# Shaping a minibinder for NADH-ubiquinone oxidoreductase chain E

This site on bacterial NADH-ubiquinone oxidoreductase chain E poses a mixed chemical problem. Leucines and tyrosines lie among charged side chains and exposed backbone, so a binder must cover greasy surface without stranding polar groups away from water.

Target sequence: MIKEDILHKYPPEIENVLLILHEFQNSNPHHYLSENDLAMIAAYLNVPYSSIYGVVSYYSMFSLMPRGWHIIRVCNSPVCQMAESNAILSKLGCHLGIDPGATTADGAFTLETSECLGQCDSAPGMSIDEQYYGNLTAKKIETILQKYQDKIRGQGE

The starting minibinder has 91 residues and meets the target mainly through its fourth and fifth helices.

Starting sequence: GSKKSMIKEIIRLMEEKLYKSKREKRLVKKHMKKILKLMSKKDVRILLEVVRNAKGPEDRESVLESIYNYSRKAGNKKVVRELDKLTIELP

Every structure here is a computed model, and every effect on binding is a prediction. Each design is made from, and compared with, the best so far, called the working design.

## The faces of helices 4 and 5

Q: Binder Glu65 lies against target Tyr59, Ser60, Met61 and Glu115, hydrogen-bonding to Ser60 and pairing with Arg73. What does glutamate 65 to lysine do?

A: Predicted affinity falls. No reliable bound arrangement emerges, but a positive side chain may sit poorly beside target Arg73.

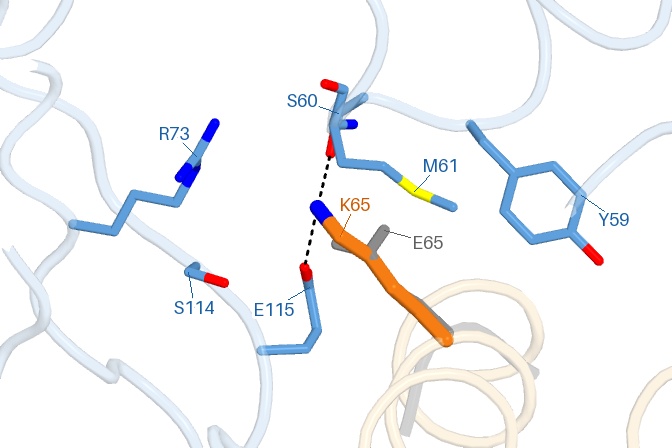
Glutamate 65 to lysine, old side chain gray and new orange, with target Tyr59, Ser60, Arg73 and Glu115 in blue. These views use one predicted model apiece and draw its polar contacts as dashes; the discussion ignores those that don't recur across predictions.

Q: Binder Leu64 rests on target Tyr58. How does leucine 64 to glutamate fare?

A: It ranks lower. The glutamate hydrogen-bonds to target Tyr58 and also touches Tyr59, but this probably fails to repay the cost of partly burying a charge.

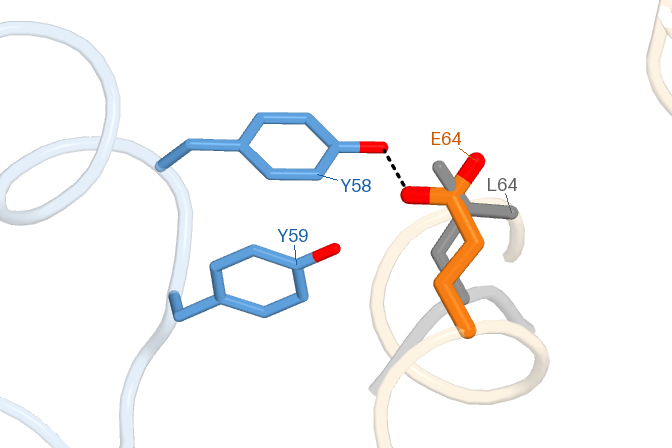
Leucine 64 to glutamate, beside target Tyr58 and Tyr59.

Q: Binder Leu83 only grazes target Leu18 and Tyr59. What about leucine 83 to phenylalanine?

A: The calculation strongly disfavors it. The binder's placement becomes uncertain; perhaps the rigid ring crowds the interface or the binder's own core.

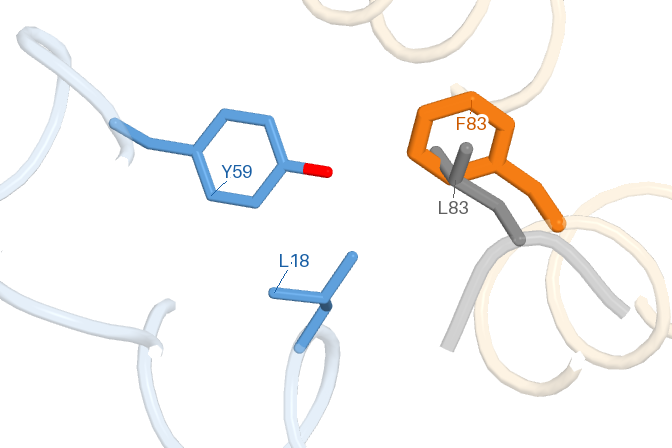
Leucine 83 to phenylalanine, near target Leu18 and Tyr59.

Q: Binder Glu65 hydrogen-bonds to target Ser60, while binder Arg81 pairs with target Glu13, touches Glu15 and hydrogen-bonds to Asn16. What follows from glutamate 65 to histidine plus arginine 81 to proline?

A: This is a much poorer predicted binder, with no dependable model of the complex. Proline could disrupt helix 5, though the two effects cannot be separated.

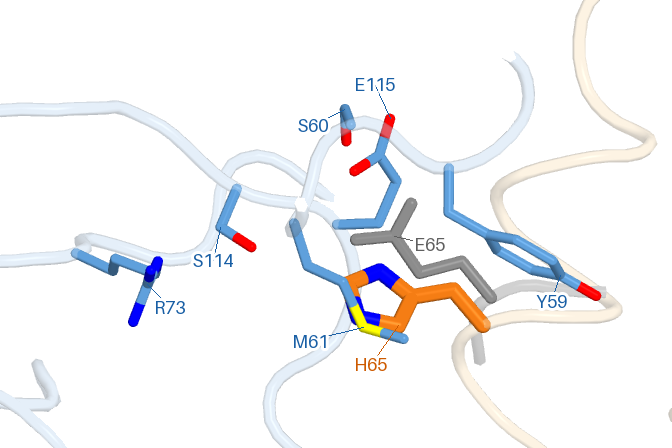
Glutamate 65 to histidine, with target Tyr59, Ser60, Arg73 and Glu115.

Q: Binder Ile88 contacts target Ile14. What does isoleucine 88 to serine do?

A: Predicted affinity falls sharply. The new contacts are uncertain, but small, polar serine presumably gives up useful hydrophobic packing.

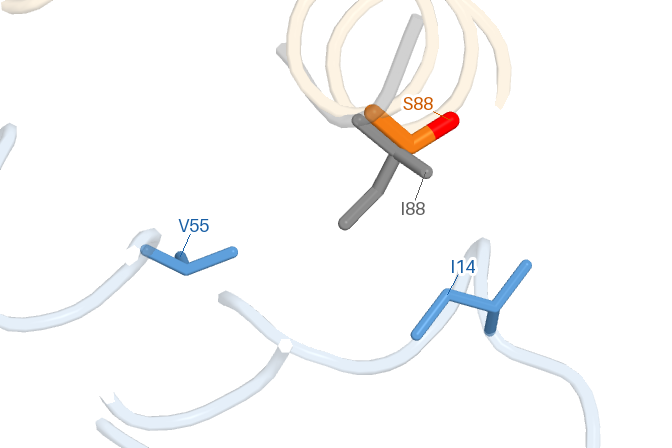
Isoleucine 88 to serine, overlaid on the earlier pose, near target Ile14 and Val55.

Q: How does arginine 81 to histidine fare, replacing the binder's partner for target Glu13, Glu15 and Asn16?

A: It ranks far lower, and the binder cannot be placed reliably. Shorter and mostly uncharged, histidine probably cannot sustain the salt bridge.

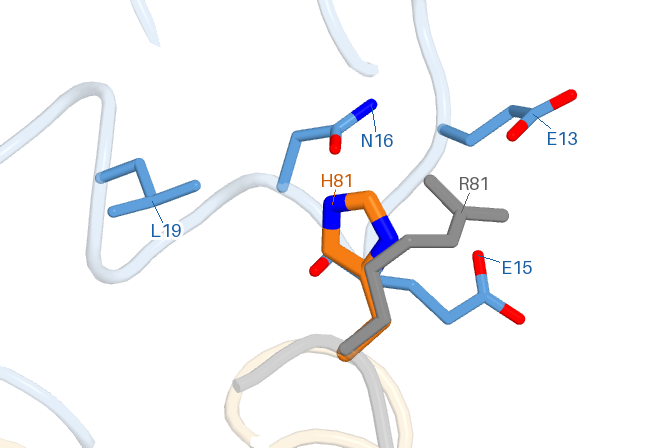
Arginine 81 to histidine, overlaid on the earlier pose, near target Glu13, Glu15 and Asn16.

Q: Binder Ser62 hydrogen-bonds to target Glu115. What about serine 62 to tyrosine?

A: It is predicted to be deleterious. No trustworthy pose results, though the ring may be too large for serine's space. The start remains the working design.

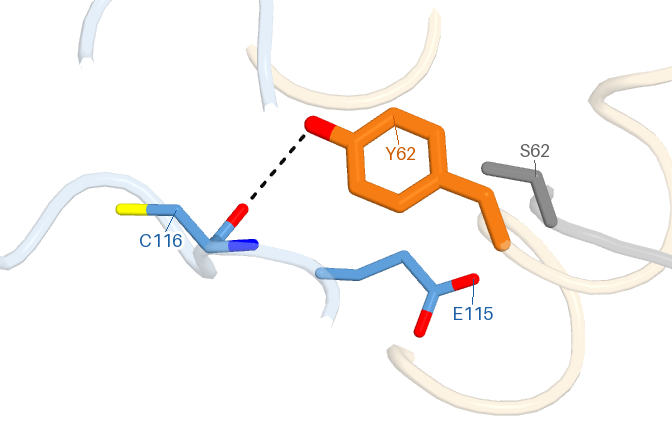
Serine 62 to tyrosine, beside target Glu115 and Cys116.

Q: Binder Asp84 touches target Glu15, Val17 and Leu18, hydrogen-bonding to the backbone of Val17 and Leu18. What does aspartate 84 to serine do?

A: Predicted affinity rises greatly, and this becomes the working design. Serine hydrogen-bonds to the backbone of target Glu15 and still touches Leu18. It likely helps by removing negative charge beside an acidic patch while keeping a small polar group.

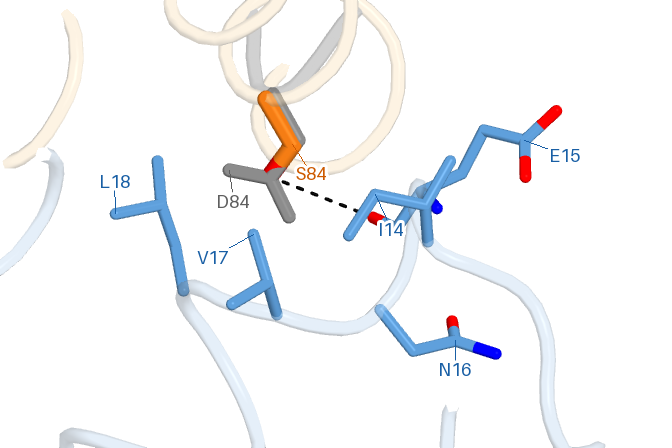
Aspartate 84 to serine, against target Glu15, Val17 and Leu18.

## Around the target's Cys116 loop and His22 helix

Q: Binder Asn69 hydrogen-bonds to the backbone of target Cys116 and touches Leu117. How does asparagine 69 to valine fare?

A: It ranks lower. Valine contacts target Cys116 and Gly118, but its side chain cannot hydrogen-bond, a likely drawback against exposed backbone. Neighbors gain loop contacts, while binder Lys42 loses its salt bridge to target Asp121.

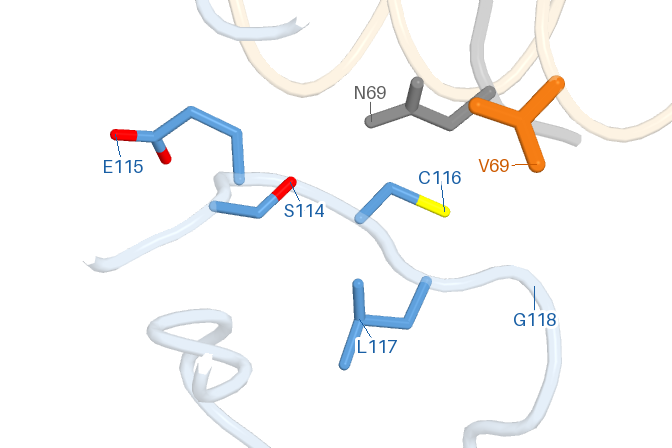
Asparagine 69 to valine, along target Ser114 through Gly118.

Q: Binder Tyr68 nestles against target Leu18 and Met61 and hydrogen-bonds to His22. What about tyrosine 68 to tryptophan?

A: It is predicted to be strongly deleterious. Tryptophan touches those residues and target Leu19, but the hydrogen bond disappears and the binder shifts, trading contacts elsewhere. The larger ring seems to fit only by displacing the binder.

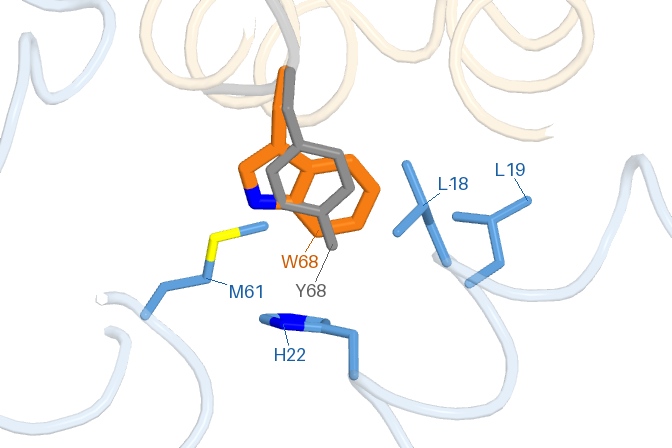
Tyrosine 68 to tryptophan, among target Leu18, Leu19, His22 and Met61.

Q: Binder Glu49 touches target Val79, and binder Arg81 engages target Glu13, Glu15 and Asn16. What follows from glutamate 49 to serine plus arginine 81 to threonine?

A: The calculation disfavors the pair. Serine scarcely reaches target Val79, and threonine keeps only the Glu15 contact. The lost salt bridge is a plausible cause, although either edit could contribute.

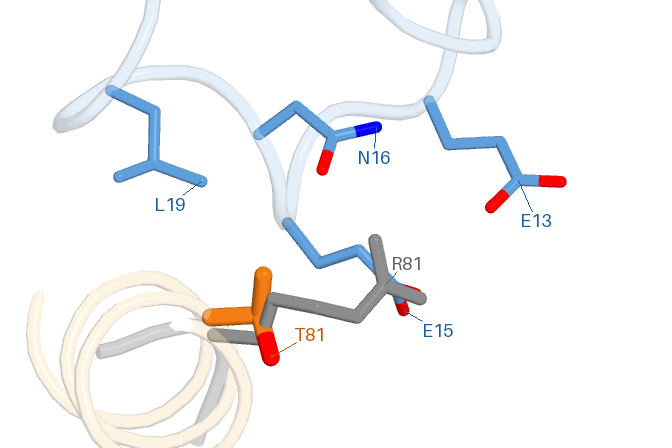
Arginine 81 to threonine, near target Glu13, Glu15 and Asn16.

Q: Binder Glu65 now hydrogen-bonds to target Ser60 and Met61. What does glutamate 65 to serine do?

A: It is predicted to be neutral and is not kept. Serine gives up those bonds and touches target Cys116. Contacts change elsewhere too, and gains such as binder Val50 against target Cys120 may offset the losses.

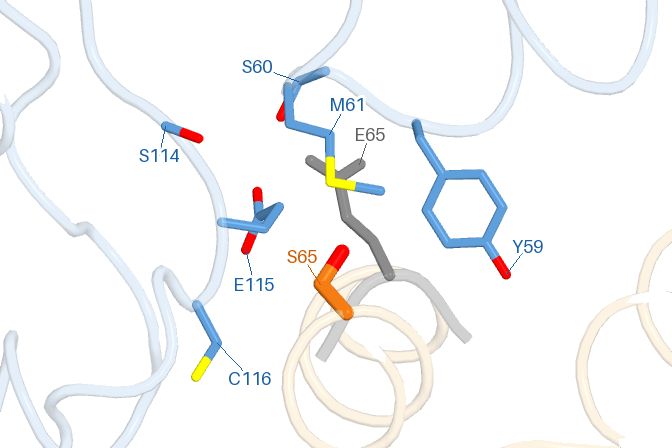
Glutamate 65 to serine, with target Ser60, Met61, Glu115 and Cys116.

Q: Binder Ser84 sits against target Glu15 and Leu18. How does serine 84 to phenylalanine fare?

A: Predicted affinity falls. The ring also reaches target Ile14 and Val17, but the backbone hydrogen bond is lost, and binder Leu64, Leu83 and Ile88 lose packing. Bulk here probably pushes the neighboring surfaces apart.

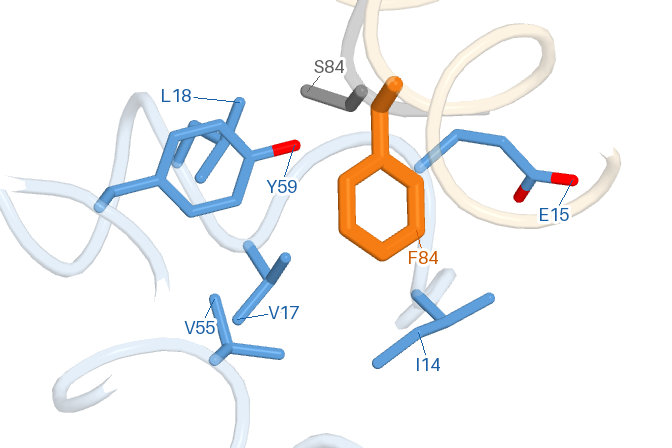
Serine 84 to phenylalanine, among target Ile14, Glu15, Val17 and Leu18.

Q: Binder Arg72 touches and hydrogen-bonds to target His22 and forms a salt bridge with Glu130. What about arginine 72 to methionine?

A: This is a better predicted binder and becomes the working design. Methionine keeps only the packing against target His22, while binder Ile46 gains contact with target Cys120, and binder Tyr68 with target Phe62. An uncharged chain may cover the histidine at less cost in shed water.

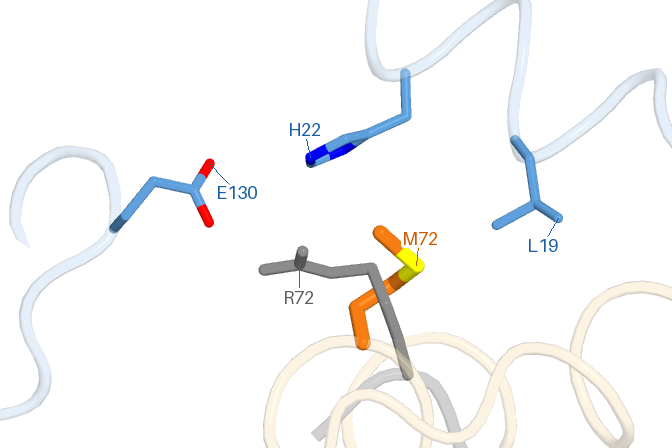
Arginine 72 to methionine, near target Leu19, His22 and Glu130.

## Helix 4 beside target Tyr58 and Tyr59

Q: Binder Glu61 touches target Tyr58 and hydrogen-bonds to it through its own backbone; binder Tyr70 covers target Cys116 through Gly118. What follows from glutamate 61 to arginine plus tyrosine 70 to isoleucine?

A: The pair is predicted to be beneficial, and both edits join the working design. Arginine lies against target Tyr58 and hydrogen-bonds to its backbone, while binder Leu64 loses contact with that tyrosine. Isoleucine touches only target Cys116. Either the charge reversal or the smaller side chain could be responsible.

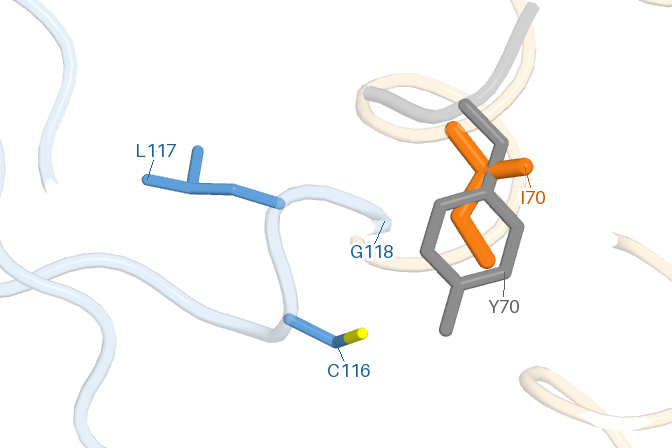
Tyrosine 70 to isoleucine, beside target Cys116, Leu117 and Gly118.

Q: Binder Ser62 hydrogen-bonds to target Glu115, and binder Glu65 sits near that like charge while bonding to target Ser60. What do serine 62 to threonine and glutamate 65 to histidine do together?

A: The design ranks lower. Threonine still hydrogen-bonds to target Glu115; histidine keeps a bond to Ser60 but switches backbone partner from Ser60 to Tyr58. These contacts do not readily explain the decline.

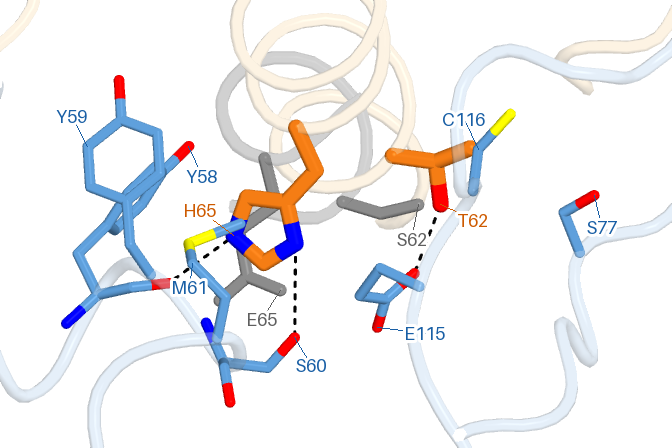
Serine 62 to threonine and glutamate 65 to histidine, with target Tyr58, Ser60 and Glu115.

Q: Binder Leu64 now rests on target Tyr59. How does leucine 64 to valine fare?

A: Predicted affinity is essentially unchanged, so leucine stays. Valine still touches target Tyr59, which gains contact with binder Arg61 and loses a hydrogen bond to binder Thr87. A smaller nonpolar side chain apparently suffices.

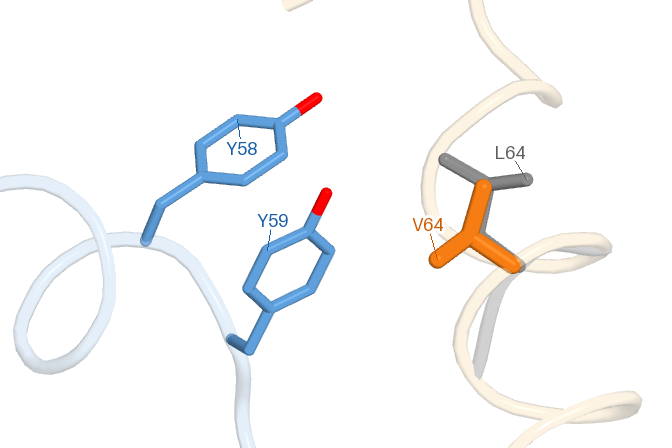
Leucine 64 to valine, beside target Tyr58 and Tyr59.

## The whole interface

The best design ranks far above the start and has a confidently predicted interface. It carries glutamate 61 to arginine, tyrosine 70 to isoleucine, arginine 72 to methionine and aspartate 84 to serine.

Final sequence: GSKKSMIKEIIRLMEEKLYKSKREKRLVKKHMKKILKLMSKKDVRILLEVVRNAKGPEDRRSVLESIYNISMKAGNKKVVRELSKLTIELP

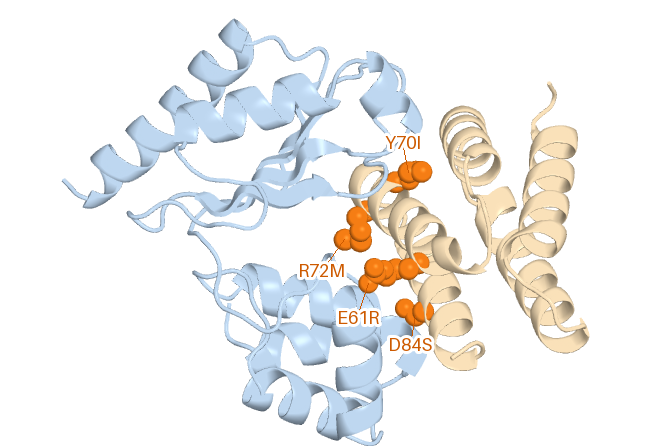
The final complex, target pale blue and binder pale orange, with side chains that differ from the start as orange spheres.

On binder helix 5, the predictions favor small, neutral Ser84 against the target backbone, positive Arg81 beside target Glu13 and Glu15, and aliphatic Leu83 and Ile88 against target Leu18 and Ile14.

On binder helix 4, they favor Tyr68 and Met72 at target His22, hydrogen-bonding Asn69 along the target's Cys116 loop, a small polar residue at 62, and leucine or valine at 64. Position 65 accepts glutamate or serine, and binder Arg61 and Ile70 are supported only as a pair.

The predictions argue against negative charge at binder positions 64 and 84, lysine at 65, valine at 69, serine at 88, and added aromatic bulk at 62, 68, 83 or 84.